The target is the transcriptional regulator MraZ, from Bacteroidota.

Target sequence: MFNSQYECKLDPKGRLVLPSKIKSAIPEANGTTLMLRMAEDKCLALYPMVEFKKLENQIKALSINNPEQRKLQRAFFITSVDVELDNSGRLLIPKLYQTYAGLEKEVVVVGMGSRIEIWNPENYLNNIIDPADMSSLMEKYLS

Starting binder: MTEIERLKKELKETIEILEKLAQKLDKDSRNLAMSIIAAAKKVRKEVEDKDDLKFTGMIVGKAIAYNDPELAKTPQIKKALGLPN

In silico complex, binder last:
Amino acid sequence: MFNSQYECKLDPKGRLVLPSKIKSAIPEANGTTLMLRMAEDKCLALYPMVEFKKLENQIKALSINNPEQRKLQRAFFITSVDVELDNSGRLLIPKLYQTYAGLEKEVVVVGMGSRIEIWNPENYLNNIIDPADMSSLMEKYLS
Amino acid sequence: MTEIERLKKELKETIEILEKLAQKLDKDSRNLAMSIIAAAKKVRKEVEDKDDLKFTGMIVGKAIAYNDPELAKTPQIKKALGLPN
């Protein structure tokens, strides 16, 4: 669904113009609301509502009577907020989220299948696997 | 006092509550709280926008309320969350 990586910019207000191929991959039925979450490795995750609902349903299926599962539910809901895509294909990233992810003028937008990720460029480079290492890891985890 | 100054003061107090609470949390909950605290402190220091300050206070308030339901009932935390007293 979402793929490829794009070098993008935030304006001074913190608005991000989604790359056109990313925007066109959002289901037409989605409307203008996307869900933004503080994600692992200091990136932001951005979801269409259909994909966020699938994840939310999995989180809700965890037992509130299990303390560890309840803590995961709390972390998920604390860090997830809705954002609106405007008519120009822009979304405003809250300053708290920009600060969490270390976003400045330049960002990397990455398609990751069911979600979009938004990264500080230096952090992104520090978190990608060298292609030379990828075959062994794929065999390890996808066998 | 300006609205920005008031919002920054309220945010500082809310962050301090989360800081104290975080020291009592398990490792995973504390790590999340500390990440939110670090980002919120930077926002408080650098931002002059009312909406960003209110939003940041709401997220810090959520972190408090989800980890300590009794603190969620206090007027200060209800205010951060935008809830009626």
């Amino acid at each position: 669904m979402f793929n490829s990586q794009y070098e993008c910019k935030l304006d001074p207000k913190g608005r991000l113009v989604l790359p056109s191929k990313i925007k066109s991959a959002i289901p037409e039925a989605n409307g203008t609301t996307l869900m933004l979450r503080m994600a692992e490795d200091k990136c932001l995750a951005l979801y269409p509502m259909v994909e966020f609902k699938k994840l939310e349903n999995q989180i809700k299926a965890l037992s509130i009577n299990n303390p560890e599962q309840r803590k995961l539910q709390r972390a998920f809901f604390i860090t997830s907020v809705d954002v609106e895509l405007d008519n120009s294909g822009r979304l405003l990233i809250p300053k708290l989220y920009q600060t969490y992810a270390g976003l400045e003028k330049e960002v990397v937008v990455v398609g990751m299948g069911s979600r979009i990720e938004i990264w500080n460029p230096e952090n992104y480079l520090n978190n990608i696997i060298d292609p030379a290492d990828m075959s062994s890891l794929m065999e390890k985890y996808l066998s | 006092m300006t609205e920005i100054e008031r919002l920054k003061k309220e945010l500082k107090e809310t962050i301090e509550i989360l800081e104290k609470l975080a020291q009592k949390l398990d490792k995973d909950s504390r790590n999340l709280a500390m990440s939110i605290i670090a980002a919120a402190k930077k926002v408080r220091k650098e931002v002059e926008d009312k909406d960003d300050l209110k939003f940041t206070g709401m997220i810090v308030g959520k972190a408090i309320a989800y980890n300590d339901p009794e603190l969620a009932k206090t007027p200060q935390i209800k205010k951060a969350l935008g809830l009626p007293n």

All structures and binding effects described here were predicted by a model, and none was measured in an experiment.

The first trial made the change Ile59Phe in the binder's third helix, where isoleucine rested against the target's Leu96. The design ranked far worse than the start. Phenylalanine kept Leu96 and reached the target's Met38, Ile78, Thr79 and Tyr97, but the binder's Thr56 lost Leu96. Despite its wider reach, the ring may have been too bulky for the helix to sit properly.

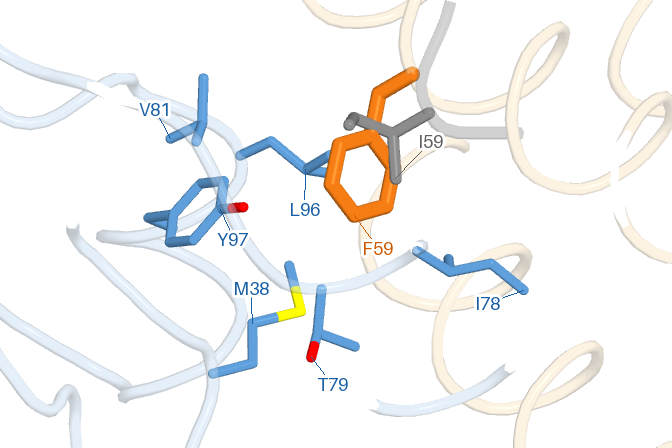
Ile59Phe near the target's Met38, Ile78, Leu96 and Tyr97, with the old side chain gray, the new one orange and target residues blue. Throughout, dashed lines are the polar contacts of just the one model drawn; only those that persist from model to model count as bonds in the text.

Next came Asp26Asn + Lys42Met. The binder's Asp26, in a loop, formed a salt bridge with the target's Lys71, while its Lys42, in the second helix, touched the target's Thr99. The modelled interaction got weaker. Methionine kept Thr99, but asparagine left Lys71 and only grazed the target's Arg70. The lost charge pair is a plausible cause, though neither change was tested alone.

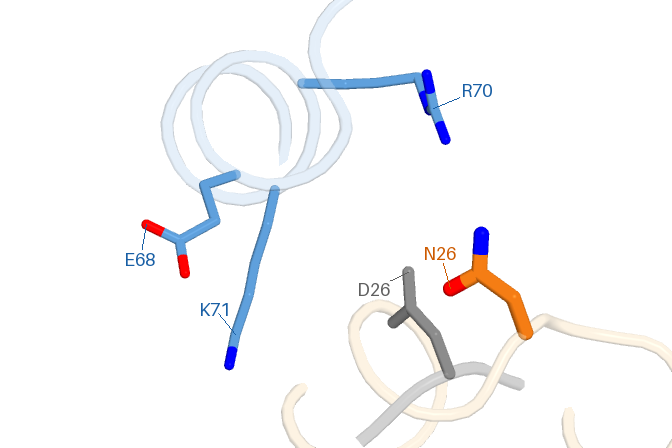
Asp26Asn with the target's Glu68, Arg70 and Lys71.

Phe55Tyr added a hydroxyl to a third-helix ring nestled among the target's Val81, Pro94, Leu96 and Tyr97. By the model, this variant was much less likely to bind, and it could not be placed reliably. That largely nonpolar patch probably offered the hydroxyl neither room nor a partner.

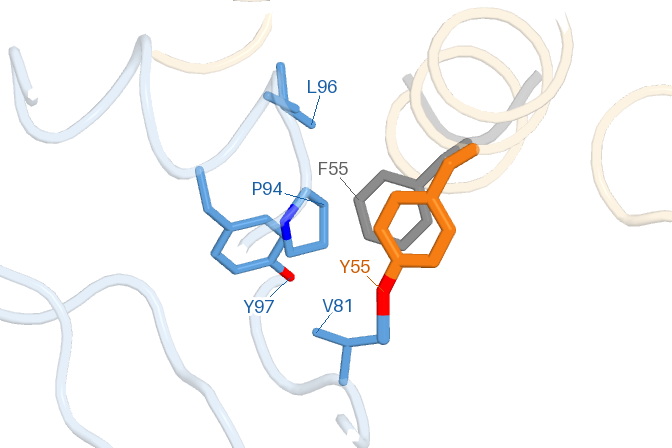
Phe55Tyr with the target's Val81, Pro94, Leu96 and Tyr97.

Ala39Phe + Tyr66Phe altered both contacting helices. Ala39 lay against the target's Thr99 and Tyr100; Tyr66 touched its Arg74, Phe77 and Ile78 and made a backbone hydrogen bond to Arg74. The predicted effect was strongly negative. No dependable pose emerged, so crowding at position 39 could not be separated from loss of the hydroxyl at 66.

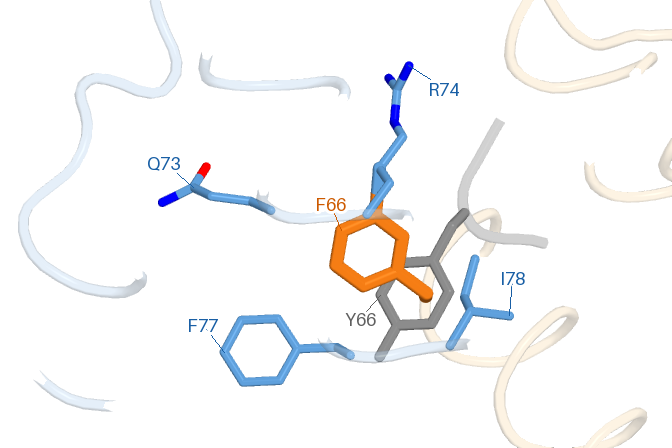
Tyr66Phe with the target's Arg74, Phe77 and Ile78.

Thr56Gln lengthened a third-helix side chain that leaned on the target's Leu96. It ranked far below the starting design, still the running best. The binder's position became uncertain, perhaps because a long polar side chain fitted poorly where compact threonine had met the leucine.

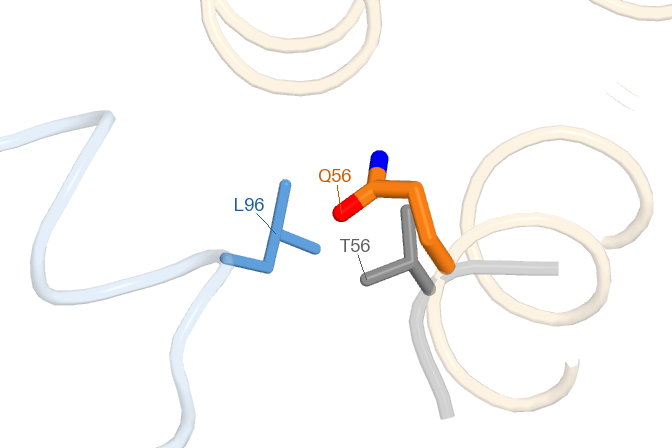
Thr56Gln beside the target's Leu96.

Phe55Trp enlarged the ring that touched the target's Val81, Pro94, Leu96 and Tyr97. This was predicted to weaken binding greatly. Tryptophan kept Val81 and Pro94 but lost Leu96 and Tyr97, suggesting that it was too large to settle in. New hydrogen bonds from the binder's Lys62 to the backbone of the target's Ile78 and Ser80 did not compensate.

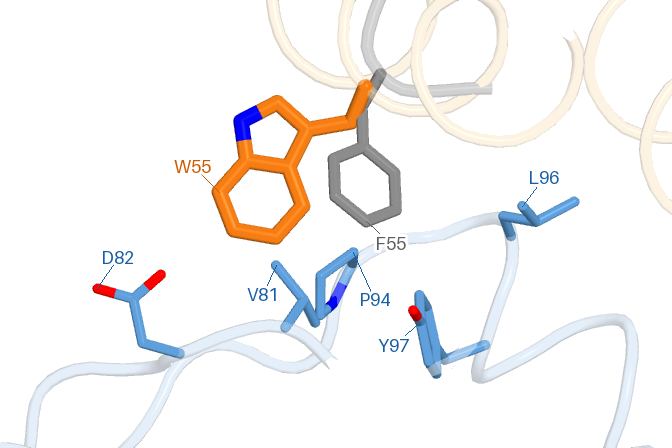
Phe55Trp with the target's Val81, Pro94, Leu96 and Tyr97.

In Leu32Ser + Asp49Leu, the second-helix leucine had covered the target's Ala75 and Thr79, whereas the loop aspartate had no lasting contact with the target. The pair ranked much worse, and the model found no convincing arrangement. Removing leucine's nonpolar surface could have been responsible, as could replacing a charged loop residue with a greasy one.

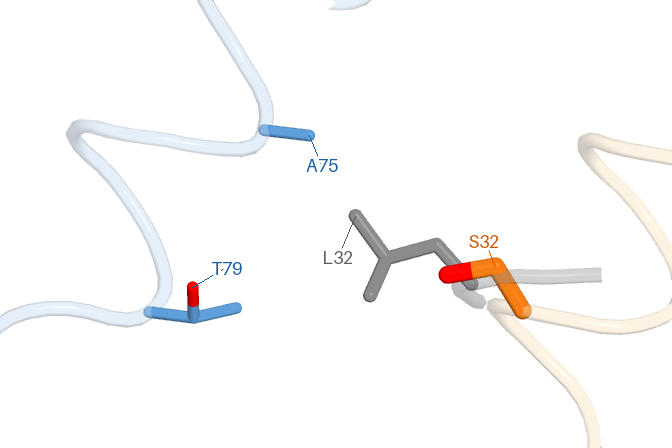
Leu32Ser with the target's Ala75 and Thr79.

Phe55Arg put a charged side chain in place of the ring lying among the target's Val81, Pro94, Leu96 and Tyr97. The modelled interaction became far weaker. Arginine touched only Pro94, probably because its charge was costly to bury in such nonpolar surroundings.

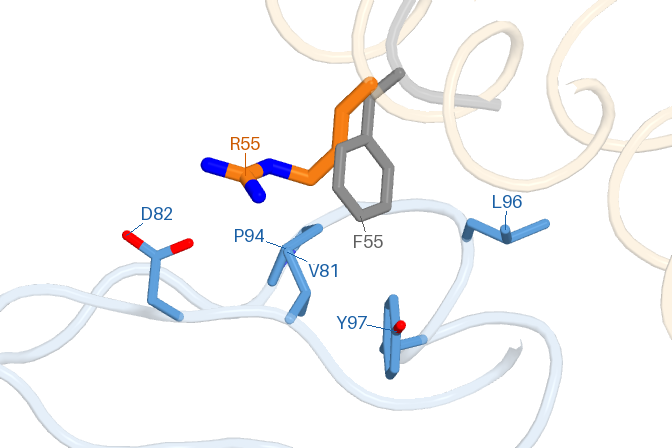
Phe55Arg with the target's Val81, Pro94, Leu96 and Tyr97.

Ala39Val added two methyl groups where the second helix met the target's Thr99 and Tyr100. The predicted effect was large and negative. Valine kept both neighbours and reached the target's Leu96. Farther off, the binder's Ser29 gained a hydrogen bond to the target's Arg74, and its Asp26 no longer nestled against Lys71. Even this modest bulk seems to have shifted the binder.

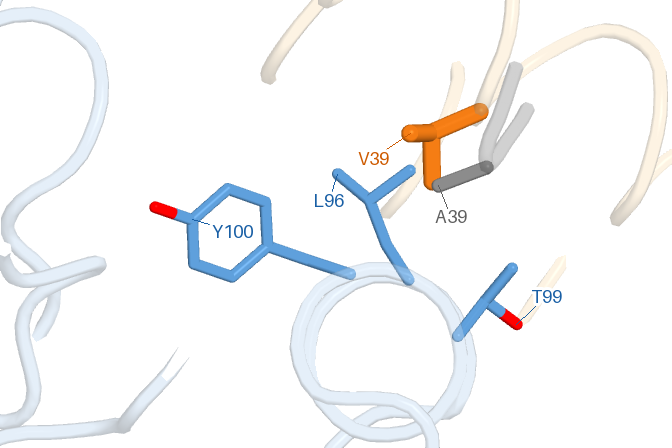
Ala39Val with the target's Leu96, Thr99 and Tyr100.

Leu32Tyr placed an aromatic ring where leucine touched the target's Ala75 and Thr79. The design was less likely to bind, by the model. Tyrosine held those contacts and hydrogen-bonded to the backbone of the target's Met38, but the binder's Asp26 lost its salt bridge and its Tyr66 lost the backbone bond to Arg74. Accommodating the ring apparently cost more than it gained.

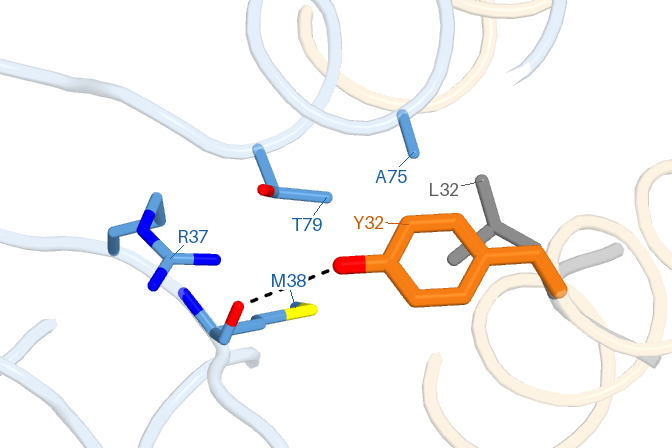
Leu32Tyr with the target's Met38, Ala75 and Thr79.

Lys62Arg exchanged one positive side chain for another in the third helix, where lysine lay along the target's Ile78. It ranked better and became the running best. Arginine kept that contact and hydrogen-bonded to the backbone of the target's Ile78 and Ser80, although the binder's Phe55 lost Leu96. With several hydrogen-bond donors, the guanidinium group probably suited these backbone carbonyls better than lysine's amine did.

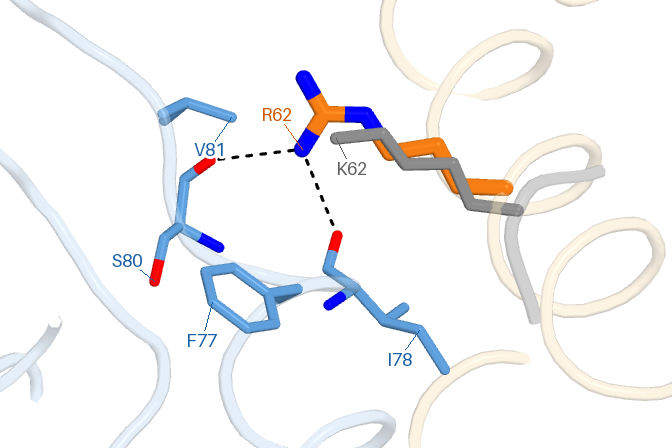
Lys62Arg with the target's Phe77, Ile78, Ser80 and Val81.

Ser35Asp + Phe55Val was made on that design, in which Ser35 of the second helix only brushed the target's Tyr100, and Phe55 touched its Val81, Pro94 and Tyr97. The modelled interaction got stronger, and both changes joined Arg62 in the running best. Aspartate settled against Tyr100 and formed a salt bridge with the target's Lys42. Valine touched only Pro94, while the binder's Ile59 gained Tyr97. The new charge pair may have helped, as may a smaller nonpolar residue at 55, but their shares are unknown.

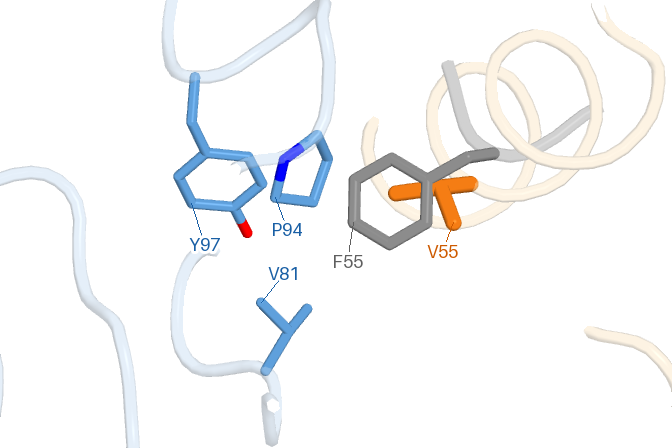
Phe55Val with the target's Val81, Pro94 and Tyr97.

Val43Gln + Val47Glu made two nonpolar positions polar. Val43, in the second helix, touched the target's Lys95 and Leu96, and Val47, in the following loop, touched Lys95. The variant ranked far below the running best. Glutamine kept Lys95 and hydrogen-bonded to the target's Thr99 but gave up Leu96; glutamate scarcely reached Lys95. A salt bridge that the running best had between its Asp49 and the target's Lys13 also vanished. Lysine's nonpolar stem may have been better served by the valines.

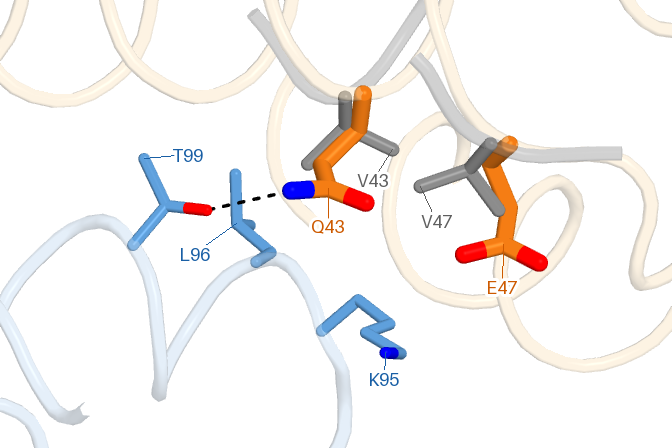
Val43Gln + Val47Glu with the target's Lys95, Leu96 and Thr99.

Asp26Lys + Ile59Leu reversed the charge paired with the target's Lys71 and reshaped the side chain touching its Leu96 and Tyr97. Together they were predicted to weaken binding sharply. The new lysine found no stable partner, and leucine kept only Leu96. The binder also lost Asp49's salt bridge, Val55's contact with Pro94 and Arg62's hydrogen bond to Ile78. Repulsion from Lys71 and altered packing at 59 could each have contributed.

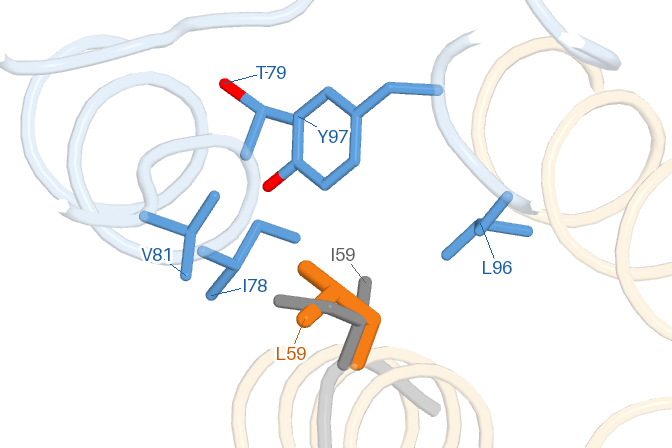
Ile59Leu with the target's Ile78, Leu96 and Tyr97.

Ala40Asn + Asp49Glu enlarged a second-helix alanine that grazed the target's Leu96 and lengthened the aspartate paired with its Lys13. The model judged binding much less likely and gave no trustworthy pose. Glutamate preserved the charge, so asparagine crowding Leu96 is a reasonable guess, but the changes were not separated.

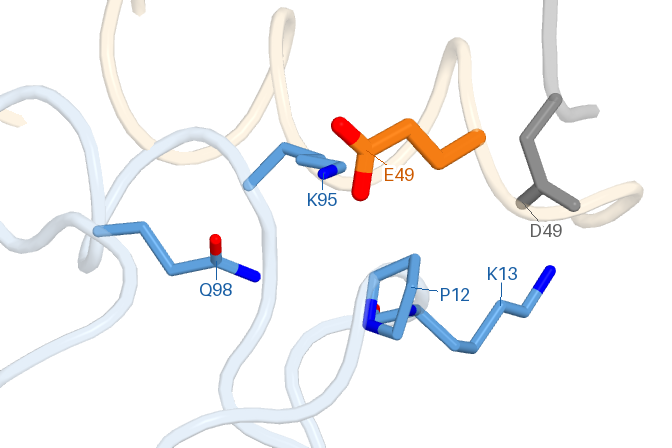
Asp49Glu, laid onto the earlier design's pose, with the target's Lys13, Lys95 and Gln98.

Asp28Asn + Ala40Ser involved two second-helix residues in marginal contact with the target's Lys71 and Leu96, respectively. The ranking was essentially unchanged, and the running best was retained. Both contacts stayed faint. The binder's Asp49 lost its salt bridge and its Val55 lost Pro94, suggesting that neither interaction was essential.

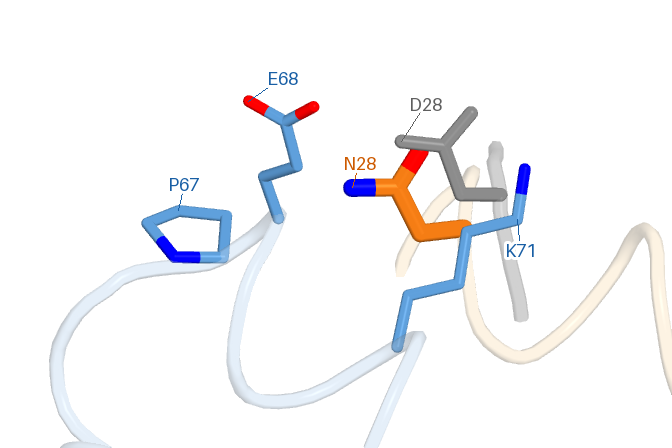
Asp28Asn with the target's Pro67, Glu68 and Lys71.

Thr56Trp put a large ring where threonine met the target's Leu96. The predicted effect was heavily negative, and the binder had no well-defined placement. Since glutamine had fared similarly, limited space is the simplest explanation for both.

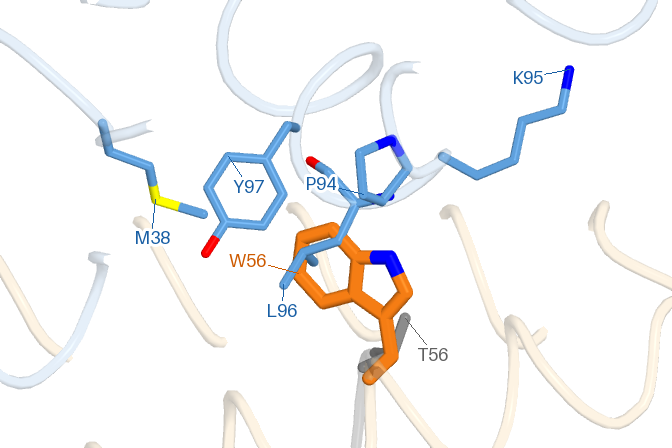
Thr56Trp, laid onto the earlier design's pose, with the target's Pro94, Lys95, Leu96 and Tyr97.

Asp28Asn was then tried alone, removing a charge that only skimmed the target's Lys71. The modelled interaction stayed about as strong, and the change was not kept. Asparagine made no persistent contact with the target, consistent with a peripheral position that contributed little.

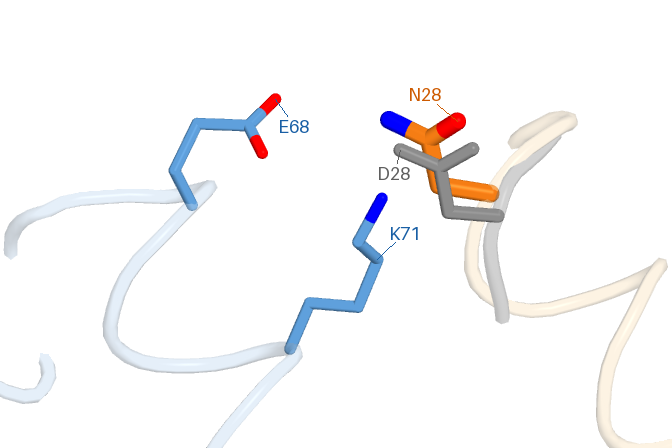
Asp28Asn with the target's Glu68 and Lys71.

The best design overall carried Ser35Asp + Phe55Val + Lys62Arg. It ranked far better than the start, and its interface was predicted with confidence.

Final binder: MTEIERLKKELKETIEILEKLAQKLDKDSRNLAMDIIAAAKKVRKEVEDKDDLKVTGMIVGRAIAYNDPELAKTPQIKKALGLPN

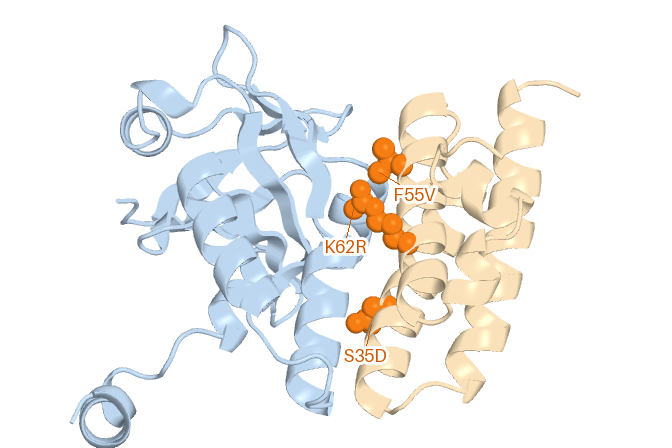
The final complex, with the target pale blue, the binder pale orange and the side chains that differ from the start as orange spheres.

Against this target, the predictions favored compact, mostly nonpolar side chains around its Pro94 to Tyr100 stretch: the binder's Ala39, Val43, Val47, Thr56 and Ile59, with valine or phenylalanine at 55. The binder's Leu32, Ala63 and Tyr66 covered the target helix running through Arg74, Ala75, Phe77 and Ile78.

Around that core, the favored design matched polar groups to particular partners. Arg62, the only change that improved the ranking by itself, bonded to the target backbone at Ile78 and Ser80. The binder's Asp26 and Asp35 paired with the target's Lys71 and Lys42, its Asp52 bonded to the backbone of Lys95, and its Asn67 to Arg74.

The predictions argued against added bulk at binder positions 32, 39, 56 and 59, against tyrosine, tryptophan or arginine at 55 and, less certainly because those changes came in pairs, against losing the negative charge at 26 or making 43 and 47 polar. Extra contacts at one position did not pay when they came with losses elsewhere in the interface.